# Nanobody swaps against a bacterial GNAT acetyltransferase

The target, a bacterial acetyltransferase (GNAT) domain-containing protein: MKSVFRTFEPSDLESLVALMKQLGYEHTMDSLAANVRRVKTREGEVFVAEVNGKVVGVISAIMDVRLAEGVSGEIVSLVVSDQARGLGLVLMAEAWLKQYTSNIRVRANVLRTEAHDFYEKQGYRLKKRQAVFQKEW

The starting nanobody binder, numbered sequentially along its chain: EVQLQASGGGLVQAGGSLRLSCAASRSIASALVMGWYRQAPGKQRELVASIYLGGNTHYPDSVKGRFAISRDNAENTVYLQMNSLKPEDTAVYYCNTLFIYSGLFWGQGTQVTVSS

All structures and binding changes here are computed predictions, and none has been confirmed by measurement.

## The CDR3 loop

The first candidate carries F99I, which is predicted to match the running best, so far the starting design. Binder F99 only grazes target F5, and isoleucine makes no lasting contact. Binder S102 loses its backbone hydrogen bond to target F5, at no evident cost. F99 stays.

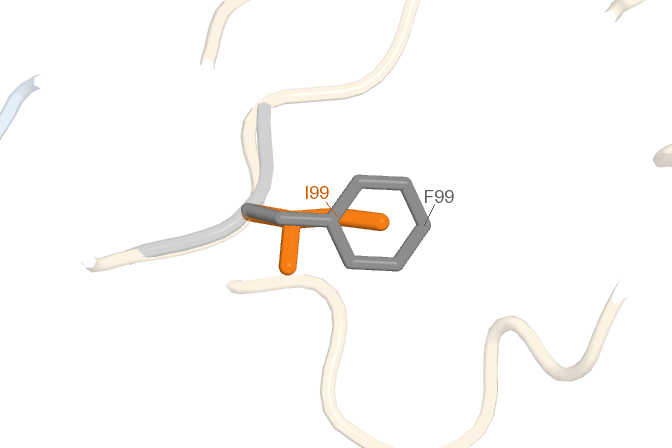
Close-up of F99I with the old side chain gray and the new one orange; target residues would be blue, but none is near enough to draw. The close-ups each come from a single predicted structure, whose polar contacts are dashed; the text counts only contacts that most of the models share.

S102V/L104Q is expected to weaken the complex greatly. Valine at 102 loses the backbone bond to target F5 and only brushes target S3 and V4. Binder L104 lies against target F5, L87 and L91, whereas glutamine keeps only F5. A polar amide plausibly suits this greasy patch poorly, but either swap could be responsible, and neither is kept.

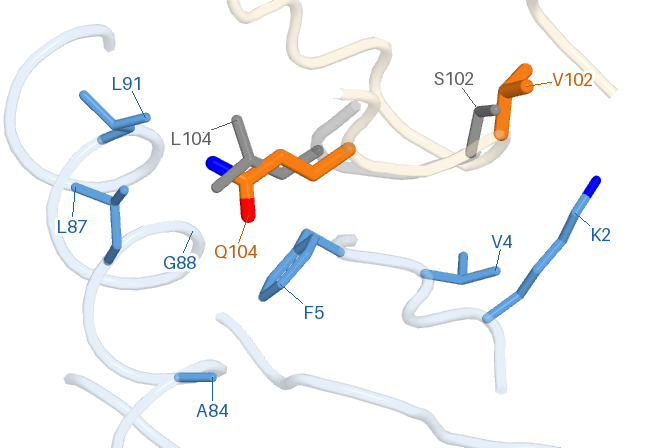
S102V/L104Q with target K2, V4, F5, A84, L87, G88 and L91.

## CDR2 and the target loop at G123

When H58F is modeled, the complex is stabilized. Binder H58 hardly reaches target G123, while phenylalanine rests against it. Glycine has no side chain, so a flat, nonpolar ring may lie well against its backbone. This candidate becomes the running best.

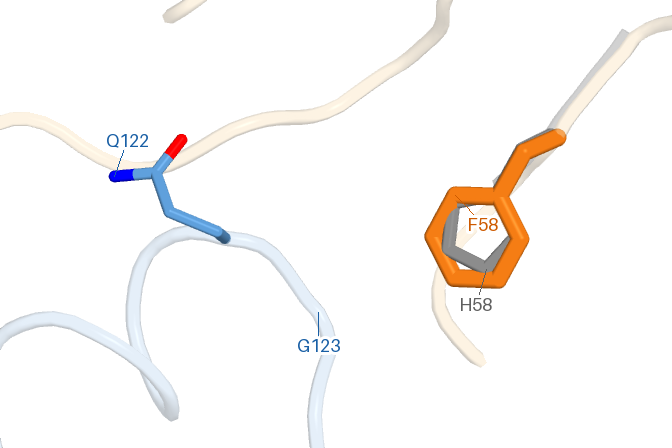
H58F with target Q122 and G123.

## CDR3 between the target's strand and helix

Checked in silico, L98E/Y101T looks like a large downgrade. No reliable pose emerges, so the new contacts are unknown. In the running best, binder L98 nestles among target F5, L91 and M92, while binder Y101 bonds to the F5 backbone and leans on target R6. Burying a charge at 98 is likely to be costly, though threonine may contribute too. Both swaps are dropped.

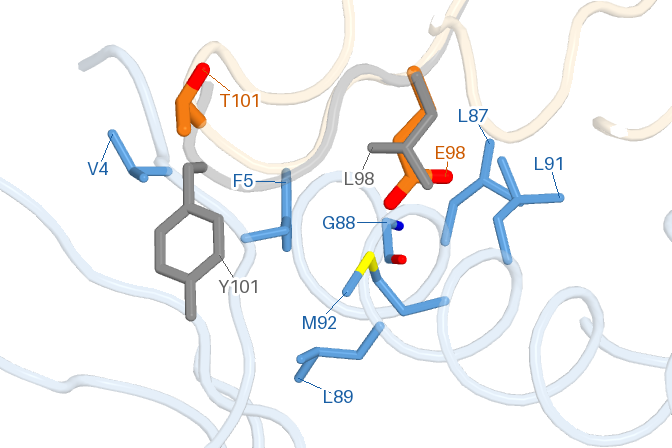
L98E/Y101T laid onto the earlier design's pose, with target V4, F5, L87, L91 and M92 among the residues drawn.

The next candidate carries Y101F, which is predicted to bind less well than the running best. Phenylalanine preserves both the backbone bond to target F5 and the contact with target R6. Binder S102 loses its bond to F5, but that also happens with F99I without penalty, so the contacts do not explain the decline. Y101 stays.

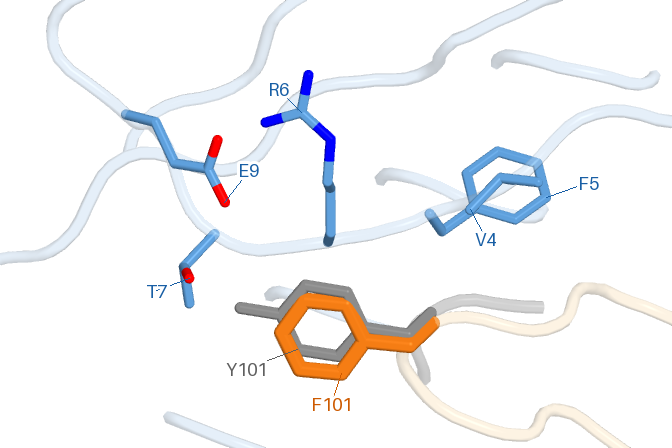
Y101F with target V4, F5, R6, T7 and E9.

F99Y is expected to leave the complex about as stable as before. Tyrosine skims target F5 just as phenylalanine does, and the bond from binder S102 again disappears. Position 99 seems to contribute little directly, and the running best is unchanged.

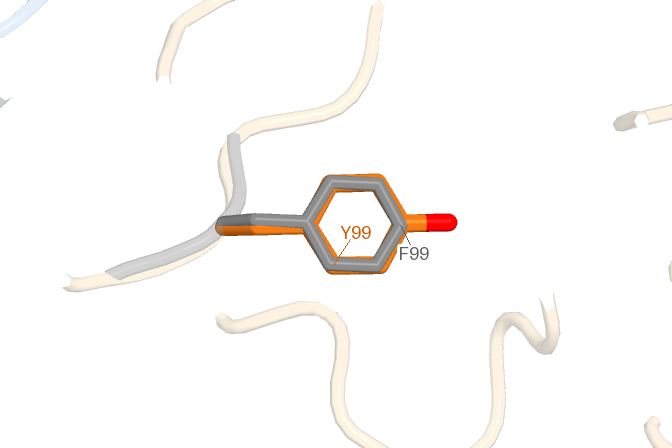
F99Y, with no target residue near enough to draw.

## CDR2 and CDR3 across the helical face

When F58R/I100T is modeled, the complex is strongly destabilized. Arginine gives up the ring's contact with target G123 and finds no stable partner. Binder I100 sits against target M92, but the smaller, polar threonine only grazes M92 and F5. The bond from binder S102 also goes. Lost nonpolar packing at either site could account for the result, and the pair is discarded.

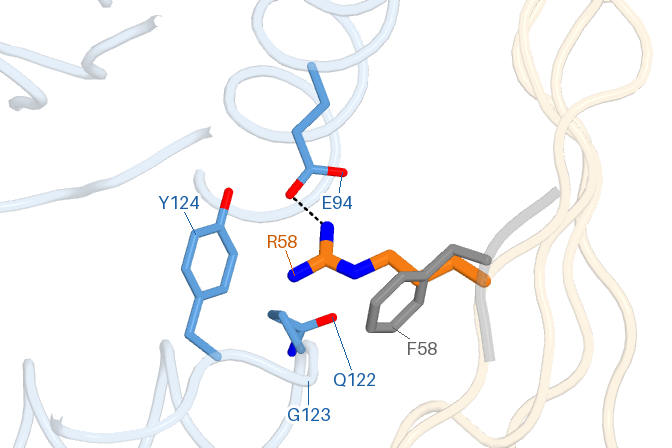
F58R with target E94, Q122, G123 and Y124.

In silico, Y52E/S102Y looks like a major step down, and it yields no trustworthy pose. In CDR2, binder Y52 normally hydrogen-bonds to target E94 and lies along E94, A95 and K98. Glutamate would remove the ring and bring a negative charge near E94, while tyrosine at 102 might crowd the target strand. These effects cannot be separated, and neither swap is kept.

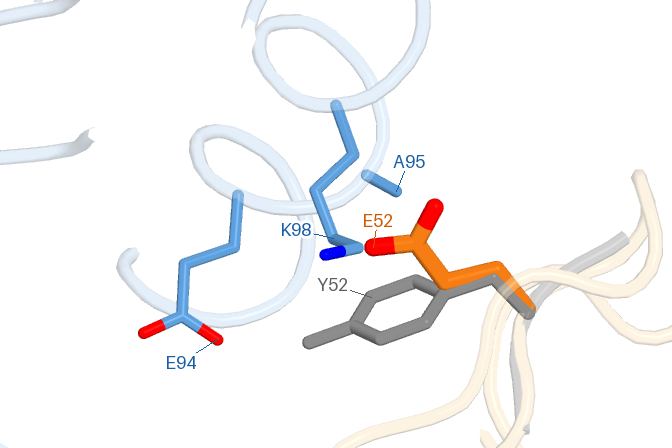
Y52E laid onto the earlier design's pose, with target E94, A95 and K98.

Another candidate carries L98V/Y101E, which is predicted to fall far below the running best. Valine meets target A95 instead of F5, L91 and M92. Glutamate has no lasting contact, and binder positions 101 and 102 both lose their backbone bonds to target F5. Binder L104 gains a contact with target G88. The pattern suggests that CDR3 has shifted off the strand, and the pair is dropped.

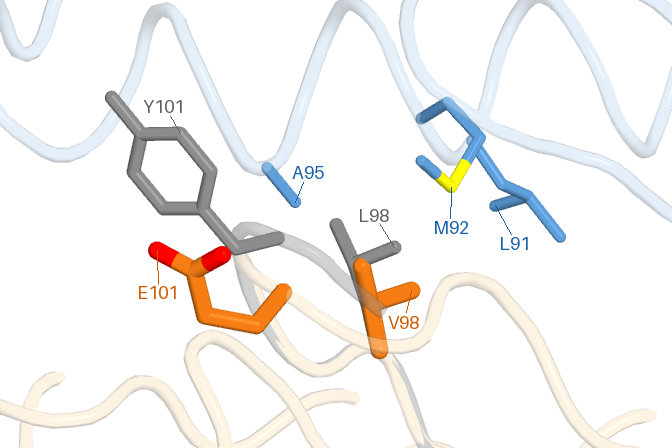
L98V/Y101E, with the old binder laid onto the new pose and target L91, M92 and A95 drawn.

F58L/L104W is expected to weaken the complex severely, and its pose is too uncertain to read. Leucine removes the flat ring that covers target G123. Tryptophan may be too bulky for the place binder L104 occupies against target L87 and L91. Either could be the cause, and the running best stands.

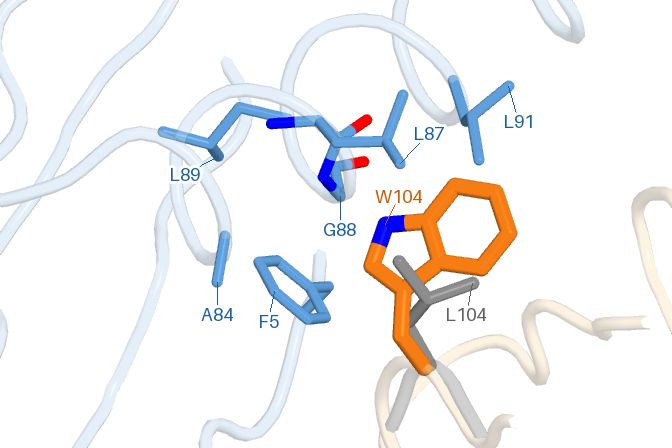
L104W laid onto the earlier design's pose, with target F5, A84, L87, G88, L89 and L91.

## CDR3 along the N-terminal strand

When Y101G/G103P is modeled, the complex becomes more stable. Glycine at 101 gives up the contact with target R6 but keeps the backbone bond to target F5, which needs no side chain. Binder G103 only brushes target S3 and F5, whereas proline settles against target K2 and V4. Binder I100 loses its contact with target M92.

Glycine permits unusual backbone angles and proline restricts them, so together they may shape the loop to suit the strand. Neither is tested alone, so the credit is shared. This candidate, which retains H58F, becomes the running best.

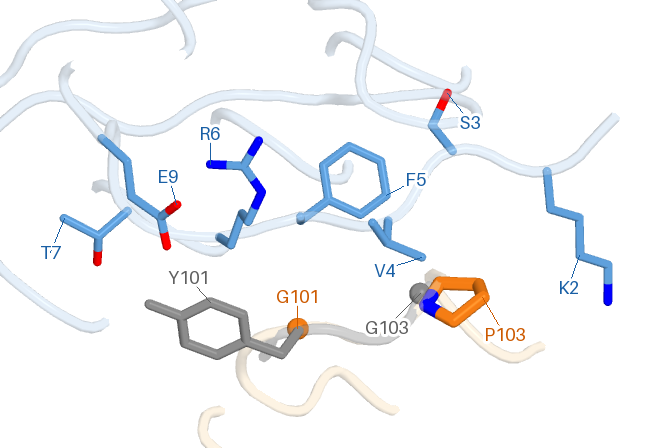
Y101G/G103P with target K2, S3, V4, F5, R6, T7 and E9.

## Positions 52, 58, 102 and 104

Checked computationally, Y52E/L104Y looks like a steep downgrade, with no dependable pose. Glutamate again replaces the tyrosine that bonds to target E94, and a larger ring replaces the leucine against target L87 and L91. Charge repulsion and crowding are both plausible, and the pair is not kept.

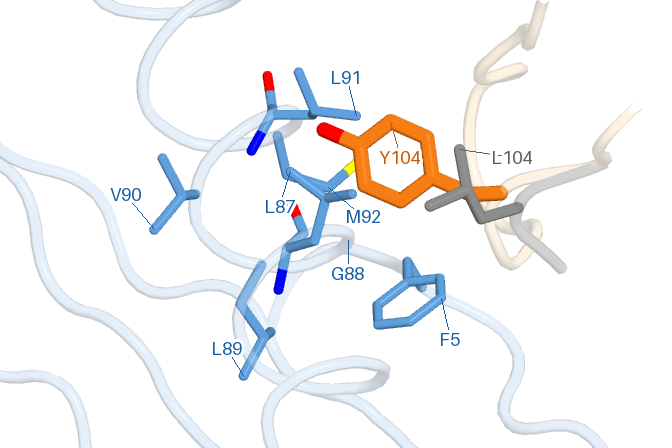
L104Y laid onto the earlier design's pose, with target F5, L87, L91 and M92 among the residues drawn.

The next candidate carries F58W/S102P, which is predicted to bind far more weakly than the running best. It cannot be placed reliably on the target. Proline lacks a backbone NH and could disrupt the pairing of position 102 with target F5, while tryptophan may fit less well over target G123. Both swaps are dropped.

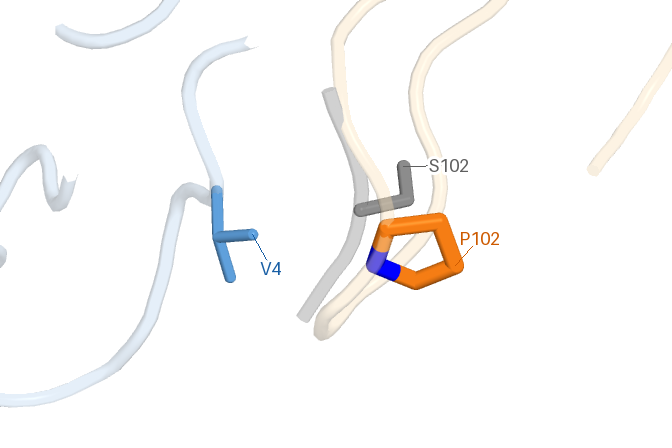
S102P with target V4.

L104Y alone is expected to weaken the complex greatly. Tyrosine touches target F5 and L87 but loses leucine's contact with target L91. A hydrogen bond gained between binder framework Y37 and target Q122 does not compensate. This isolated swap suggests that the site needs leucine's compact, nonpolar shape, which fits the glutamine and tryptophan results too. It also means Y52E need not be invoked to explain the Y52E/L104Y result. L104 stays.

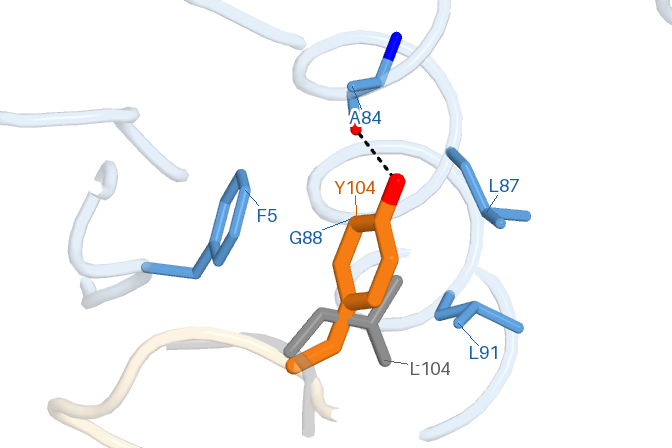
L104Y with target F5, A84, L87, G88 and L91.

When F58N/S102I is modeled, the complex is sharply destabilized and no convincing pose remains. Asparagine offers a small polar group where phenylalanine covers target G123. Isoleucine, branched like the valine tried earlier, may disturb the backbone pairing of position 102 with target F5. Their shares are unknown, and neither is kept.

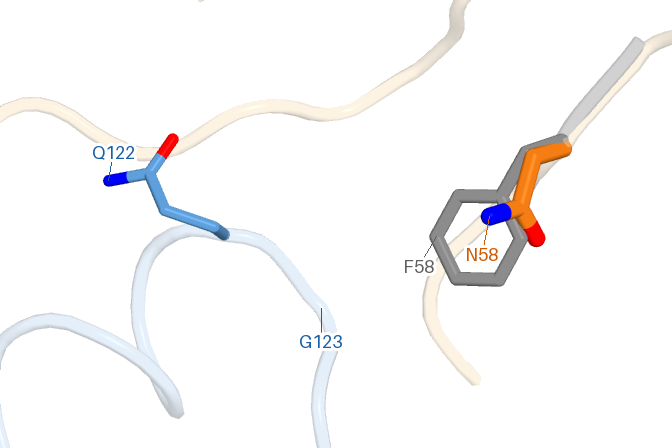
F58N laid onto the earlier design's pose, with target Q122 and G123.

## The whole interface

The best design carries H58F/Y101G/G103P. It is predicted to bind far better than the start, with a confidently modeled interface.

Its sequence: EVQLQASGGGLVQAGGSLRLSCAASRSIASALVMGWYRQAPGKQRELVASIYLGGNTFYPDSVKGRFAISRDNAENTVYLQMNSLKPEDTAVYYCNTLFIGSPLFWGQGTQVTVSS

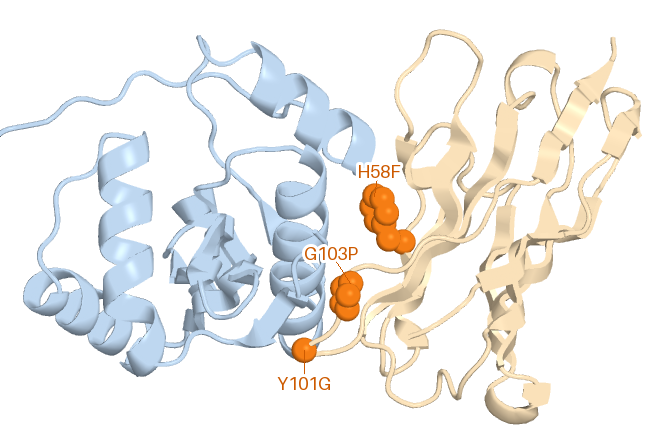
The final complex, with the target pale blue, the binder pale orange and side chains that differ from the start as orange spheres.

The predictions favor a nonpolar core, with binder L98 against target F5, L91 and M92, and binder L104 against target L87 and L91. Binder L32, V33 and W106 surround it. Along the target strand, they favor backbone bonds from binder G101 and S102 to F5, with the glycine accompanied by proline at 103.

Elsewhere, the favored design has phenylalanine at 58 over target G123 and tyrosine at 52 bonded to target E94. Its framework, never varied, contacts target K121 and Q122, and binder D61 forms a salt bridge with target R125. Position 99 tolerates isoleucine or tyrosine without predicted gain.

The predictions argue most directly against tyrosine at 104 and against Y101F. On the weaker evidence of paired swaps, they also disfavor glutamate at 52, 98 or 101, a shorter side chain at 98, threonine at 100 or 101, glutamine or tryptophan at 104, bulkier residues or proline at 102, and replacing the phenylalanine at 58.